The starting design was a 64-residue helical minibinder, modelled with its first two helices lying against adenylyl-sulfate kinase from Buchnera aphidicola subsp. Acyrthosiphon pisum.

Target sequence: MNNNFQNNIFWQKHSITRLKREKKNGHKSIVLWFTGLSGSGKSTIANFLEEILFKNGINSYLLDGDNIRSGLCSDLSFSLADRNENIRRIGEVVKMMLHAGLIILVSVISPYRNQREMVRQMLGKKNFLEVFIDTPIEICESRDPKKLYKQARTGQISDFTGIQCTYETPNTPDVLLKGTDSLKNNSKKLIKILYNHNIISFINID

Starting binder sequence: MADYSMEELLKRLLYWAVRHGSDEQFRTVVNLMYAFARGTFTDEERAALARLRADFEASERRRR

Computed backbone of the complex, before any changes:
Amino acid sequence: MNNNFQNNIFWQKHSITRLKREKKNGHKSIVLWFTGLSGSGKSTIANFLEEILFKNGINSYLLDGDNIRSGLCSDLSFSLADRNENIRRIGEVVKMMLHAGLIILVSVISPYRNQREMVRQMLGKKNFLEVFIDTPIEICESRDPKKLYKQARTGQISDFTGIQCTYETPNTPDVLLKGTDSLKNNSKKLIKILYNHNIISFINID
Amino acid sequence: MADYSMEELLKRLLYWAVRHGSDEQFRTVVNLMYAFARGTFTDEERAALARLRADFEASERRRR
Repeated sequence: MNNNFQNNIFWQKHSITRLKREKKNGHKSIVLWFTGLSGSGKSTIANFLEEILFKNGINSYLLDGDNIRSGLCSDLSFSLADRNENIRRIGEVVKMMLHAGLIILVSVISPYRNQREMVRQMLGKKNFLEVFIDTPIEICESRDPKKLYKQARTGQISDFTGIQCTYETPNTPDVLLKGTDSLKNNSKKLIKILYNHNIISFINID
Repeated sequence: MADYSMEELLKRLLYWAVRHGSDEQFRTVVNLMYAFARGTFTDEERAALARLRADFEASERRRR
């Protein structure tokens, strides 16, 4: 028999194939794009939500700074152009993950509105929920778990968002969360949004 | 029939790995998707892709 992949060409079906995967999974796919300052709670909230989704049989995956820096962007500098390329690469990876029927949680600062808009257009508006973690910089800086704010203030780090570089808050985020609220309350809001968008069935959150 | 594009191959591997693969196989697919977005594969990544593709094909034969 011919061993080439041509015998699987029907696997390249477009949106209908994704729909079949979602029906088999029992949930739709979407991206939750968490944006906010370093120390705002983005990764903590996203990780807590991923645990809830996992326990309830939802196929999800979290992309955060550690996932991204260890491989995807190891060749990139911290220049603006390379930060934009970082965001573009994340978008391309997420696009493939949506096709597999996953709910993708992305935790990146993504400080500029045009960066987030570029990804929204790449993925399609219905596939992208912008989640703004609105935590005042004073609280983020007081948390400073990796001492990054201290290093930025002393000049040991340059181009740090919120100190030397601007963070452009979302004008119309799909979800606004307070990093000072409990993980449980923030997760309930996110579960509710996913349910109201018909992404997931009812999940008992306790 | 032409070979699948790298993007289509990775999508198929991802779907398979989510449902039937080990945690290591899934992580390997994700890392290969990162390499694809980067635009180049290292020799180690090419070897990982070849092994993962073989695992996928063997798995599909057993399930049929």

In the binder's first helix, Glu7, Lys11, Leu14, Tyr15 and Val18 followed a largely nonpolar stretch of the target from Met96 to Leu102. In the second, Phe26, Val30, Met33 and Tyr34 covered a patch that included the target's Tyr61, Leu63, Leu72 and Val93. All structures and changes in binding described here came from computation, not measurement.

The first mutant carried phenylalanine in place of Tyr15 and aspartate in place of Glu45, and was predicted to bind far more weakly than the starting design. Tyr15 had rested on the target's Arg21 and Ala100, while Glu45, in the third helix, had no lasting contact. The mutant could not be placed reliably, and the contacts did not explain why such conservative mutations cost so much.

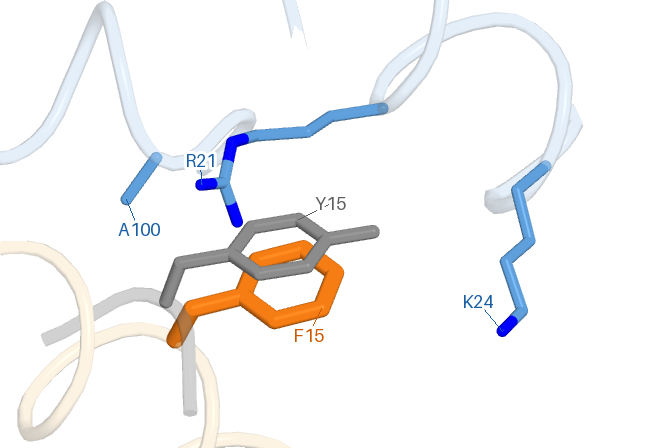
Phenylalanine (orange) in place of Tyr15 (gray), with the target's Arg21, Lys24 and Ala100 in blue. Here and below, any dashes link polar atoms that lie close in one sampled model; the description keeps to bonds found in a majority of the models.

Arginine in place of Met1, with proline in place of Tyr34, was predicted to impair binding severely. Met1 had no stable partner, but Tyr34 had lain against the target's Leu63, Leu72 and Val93. No dependable pose emerged, plausibly because proline removed that ring and a backbone hydrogen bond of the second helix.

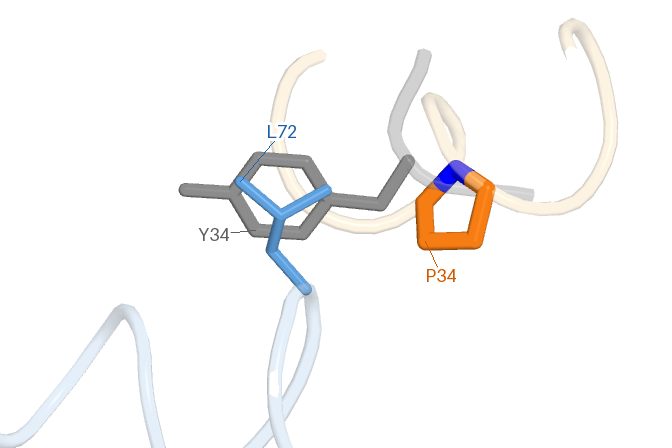
Proline in place of Tyr34, with the earlier binder superimposed on the new pose and the target's Leu72 shown.

Phenylalanine in place of Tyr15 returned alongside aspartate in place of Ser59, leaving predicted binding essentially unchanged. The pose shifted, and Phe15 kept the contact with the target's Arg21 but not Ala100. Binder position 59 stayed outside the interface. Losing the tyrosine hydroxyl therefore seemed insufficient to explain the first mutant's result.

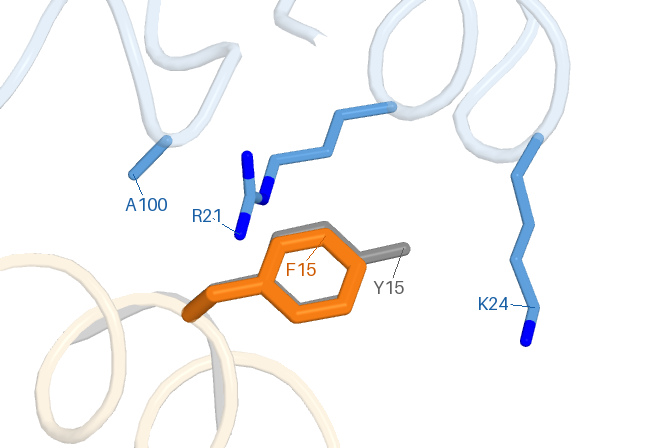
Phenylalanine in place of Tyr15, shown with the target's Arg21, Lys24 and Ala100.

With valine in place of Ala2 and asparagine in place of Asp3, predicted binding again stayed about the same. Both positions, previously free, reached the target's Gln12, Val2 by packing and Asn3 through a backbone hydrogen bond. The binder's Ser5 and Met6 also gained contacts in the shifted pose, yet these additions apparently counted for little. The starting design remained the current lead.

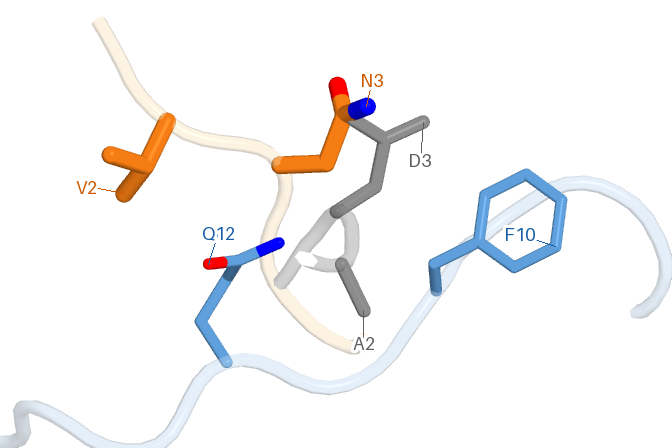
Valine in place of Ala2 and asparagine in place of Asp3, with the earlier binder superimposed and the target's Phe10 and Gln12 shown.

A mutant with glutamine in place of Ser5 and phenylalanine in place of Val30 was predicted to bind more tightly, and became the current lead. Val30 had touched the target's Tyr61 and Met97; in a shifted pose, the larger ring reached Leu63, Ile68, Leu72 and Val93. The binder's Glu8 and Tyr34 gained hydrogen bonds to the target's His14 and Asn86, respectively, although Tyr34 left Leu63. The nonpolar patch plausibly suited phenylalanine, but Gln5, despite lacking a steady contact, could also have contributed.

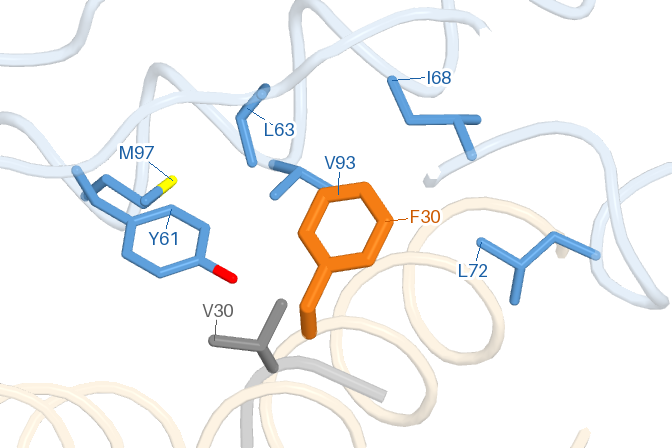
Phenylalanine in place of Val30, with the target's Tyr61, Leu63, Ile68, Leu72, Val93 and Met97.

Introducing glutamine in place of Arg12 and tryptophan in place of Leu14 was predicted to weaken the current lead's binding greatly. Arg12 had only grazed the target's Arg21, whereas Leu14 had nestled against Met97, Ala100 and Leu102. Tryptophan may have been too bulky there, though no reliable pose was available to show it.

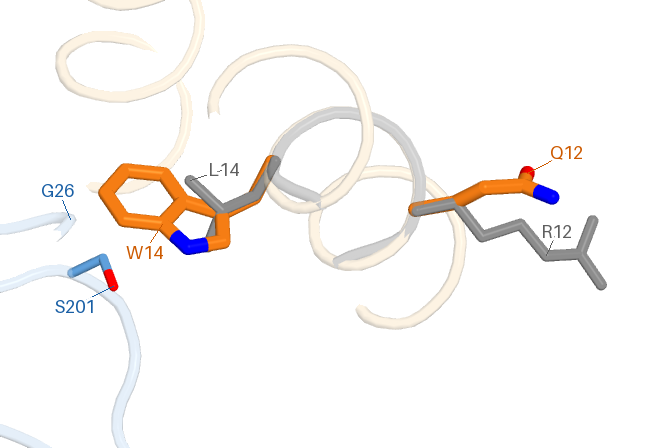
Glutamine in place of Arg12 and tryptophan in place of Leu14, with the earlier binder superimposed and the target's Gly26 and Ser201 shown.

Threonine in place of Val18 and tyrosine in place of Phe26 gave a mutant predicted to bind much more weakly. Val18 had contacted the target's Asn59 and Leu102, but threonine merely brushed Leu102. Tyr26 still met the target's Tyr61, while the binder's Leu14 and Met33 lost Leu102 and Met97, respectively. Each mutation added a hydroxyl, which may have unsettled this mostly nonpolar packing.

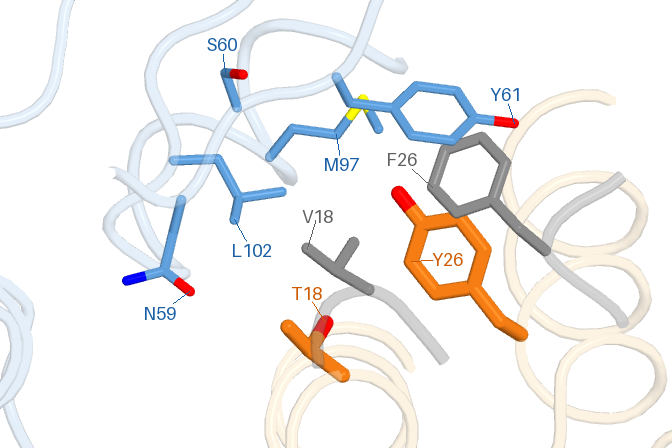
Threonine in place of Val18 and tyrosine in place of Phe26, with the target's Asn59, Tyr61, Met97 and Leu102.

Histidine in place of Glu8, paired with valine in place of Phe26, was predicted to impair binding. His8 preserved the hydrogen bond to the target's His14 and added packing there and on Trp11, and Val26 still reached Tyr61. However, the binder's Leu14, Phe30 and Met33 each lost a hydrophobic contact, suggesting that gains at the edge could not repay a looser centre.

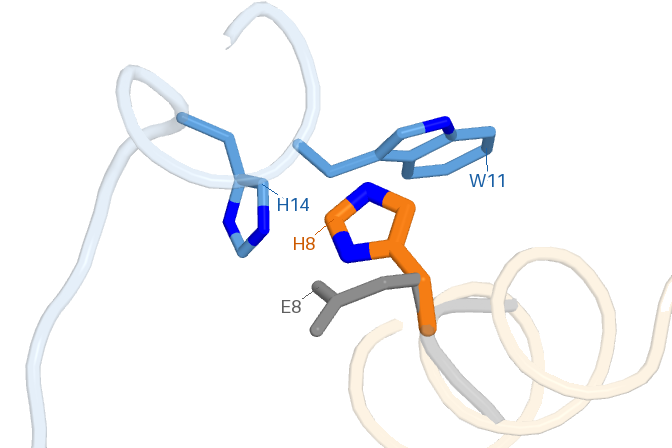
Histidine in place of Glu8, with the earlier binder superimposed and the target's Trp11 and His14 shown.

The next mutant, with proline in place of Asn31 and tyrosine in place of Ala37, was predicted to bind far more weakly. Asn31 had touched the target's Leu72, and Ala37 had sat against Arg89 and Glu92 with its backbone hydrogen-bonded to Arg88. The mutant's placement was uncertain; either a proline within the helix or a large ring at so close an approach could have been responsible.

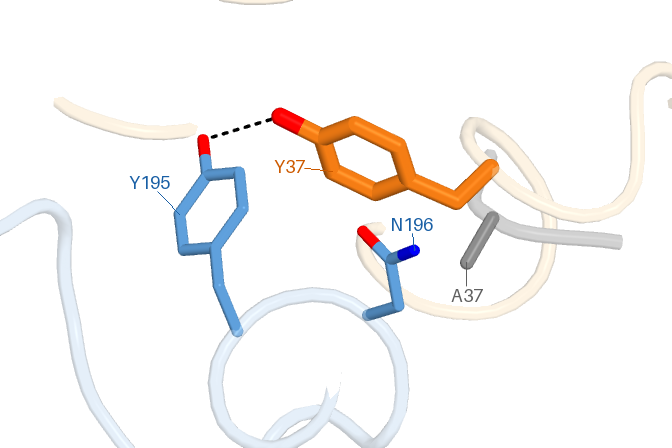
Tyrosine in place of Ala37, with the earlier binder superimposed and the target's Tyr195 and Asn196 shown.

Combining alanine in place of Phe26 with proline in place of Tyr34 was also predicted to impair binding greatly. Phe26 had covered the target's Tyr61, while Tyr34 had contacted Leu72, Cys73 and Arg89 and hydrogen-bonded to Asn86. Removing both rings and probably distorting their helix may explain why no credible pose remained.

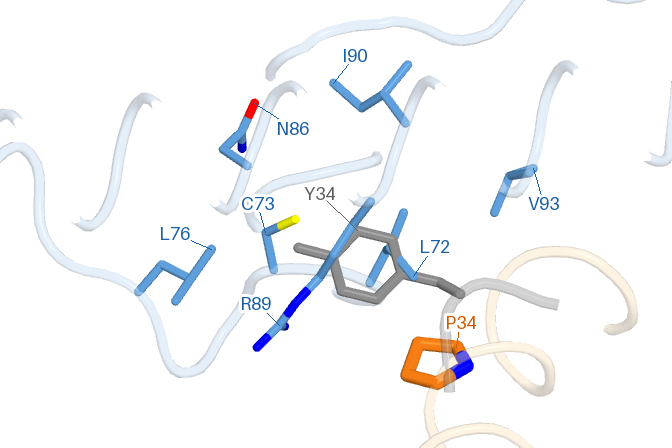
Proline in place of Tyr34, with target residues including Leu72, Cys73, Asn86 and Arg89.

For tyrosine in place of Phe30 together with tryptophan in place of Arg38, the prediction was much weaker binding. Phe30 had been surrounded by aliphatic target side chains, and Arg38 had leaned on the target's Arg89. Burying a hydroxyl may have been costly, or tryptophan may have fitted poorly where a flexible chain had lain, but the new pose was too uncertain to interpret.

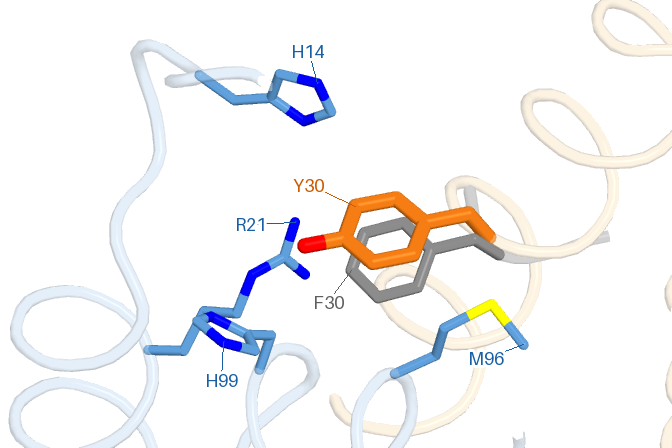
Tyrosine in place of Phe30, with the earlier binder superimposed and the target's His14, Arg21, Met96 and His99 shown.

Glutamate in place of Lys11, with phenylalanine in place of Tyr15, was predicted to improve binding, and both mutations joined the current lead. Glu11 retained lysine's packing on the target's Met96 and His99, adding hydrogen bonds to His14 and His99 and a salt bridge with Arg21. Phe15 settled against the target's Arg21 and Lys24, whereas Tyr15 in the previous lead had made only glancing contacts. The binder's Glu8 lost its bond to His14. Since Phe15 had brought no predicted gain in earlier pairings, the charge reversal beside Arg21 was the likelier cause, although it was never tested alone.

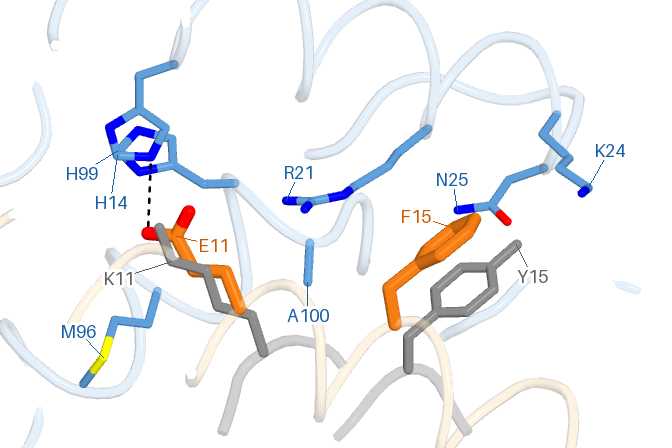
Glutamate in place of Lys11 and phenylalanine in place of Tyr15, with target residues including His14, Arg21, Lys24, Met96 and His99.

A mutant bearing tyrosine in place of Trp16 and valine in place of Phe30 was predicted to bind more tightly still, and became the current lead. The restored Val30 returned to the target's Tyr61 and kept Met97. The binder's Tyr34 regained Leu63 and its Arg38 hydrogen-bonded to the backbone of the target's Gly71, though Glu11 lost its bond to His99. Neither residue at position 16 made steady contact. Because exchanges in both directions at position 30 had accompanied predicted gains, each with another mutation, neither valine nor phenylalanine was shown to be inherently preferable.

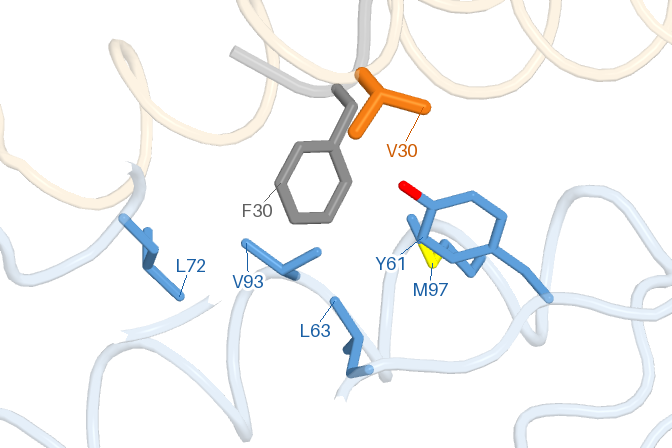
Valine in place of Phe30, with the target's Tyr61, Leu63, Leu72, Val93 and Met97.

Arginine in place of Glu7 and proline in place of Tyr34 were predicted to impair binding severely. Glu7 had rested on the target's Met96 near the like-charged Glu92, so arginine might have relieved a repulsion. Any such benefit was probably masked by proline, which removed the packing on the target's Leu63, Leu72 and Val93. As with every Pro34 mutant, no trustworthy pose was found.

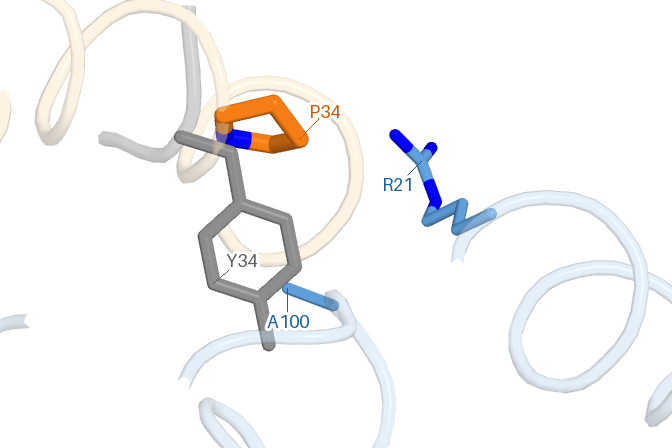
Proline in place of Tyr34, with the earlier binder superimposed and the target's Arg21 and Ala100 shown.

The best design overall thus carried glutamine in place of Ser5, glutamate in place of Lys11, phenylalanine in place of Tyr15 and tyrosine in place of Trp16. It was predicted to bind far more tightly than the starting design, with a confidently modelled interface.

Final binder sequence: MADYQMEELLERLLFYAVRHGSDEQFRTVVNLMYAFARGTFTDEERAALARLRADFEASERRRR

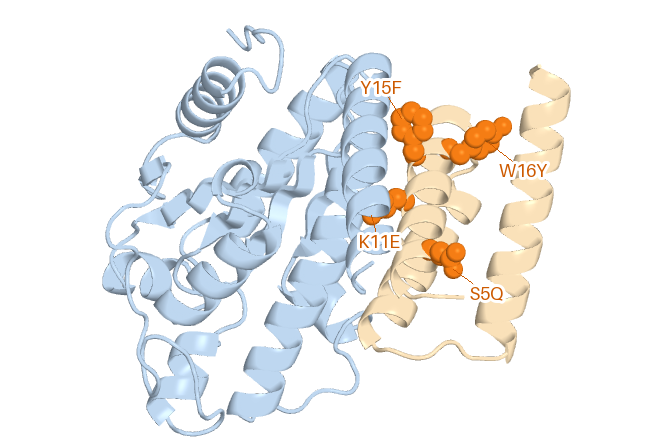
The final complex, with the target in pale blue, the binder in pale orange and side chains differing from the start as orange spheres.

Taken together, the predictions favored two unbroken helices presenting a hydrophobic face, with the binder's Leu10, Leu14, Met33 and Phe36 over the target's Met96 and Met97, Phe26 on Tyr61, and Tyr34 against Leu63, Leu72 and Val93. Binder position 30 accepted valine or phenylalanine. Beside the target's His14, Arg21 and Lys24, the preferred combination was an acidic residue at position 11 and an aromatic ring at 15. As far as paired mutations could show, the predictions disfavored proline in the second helix, bulky rings at positions 14, 37 and 38, added hydroxyls at 18, 26 and 30, and smaller residues at 26. Extra contacts near the binder's amino terminus offered no evident advantage and appeared to be no substitute for close central packing.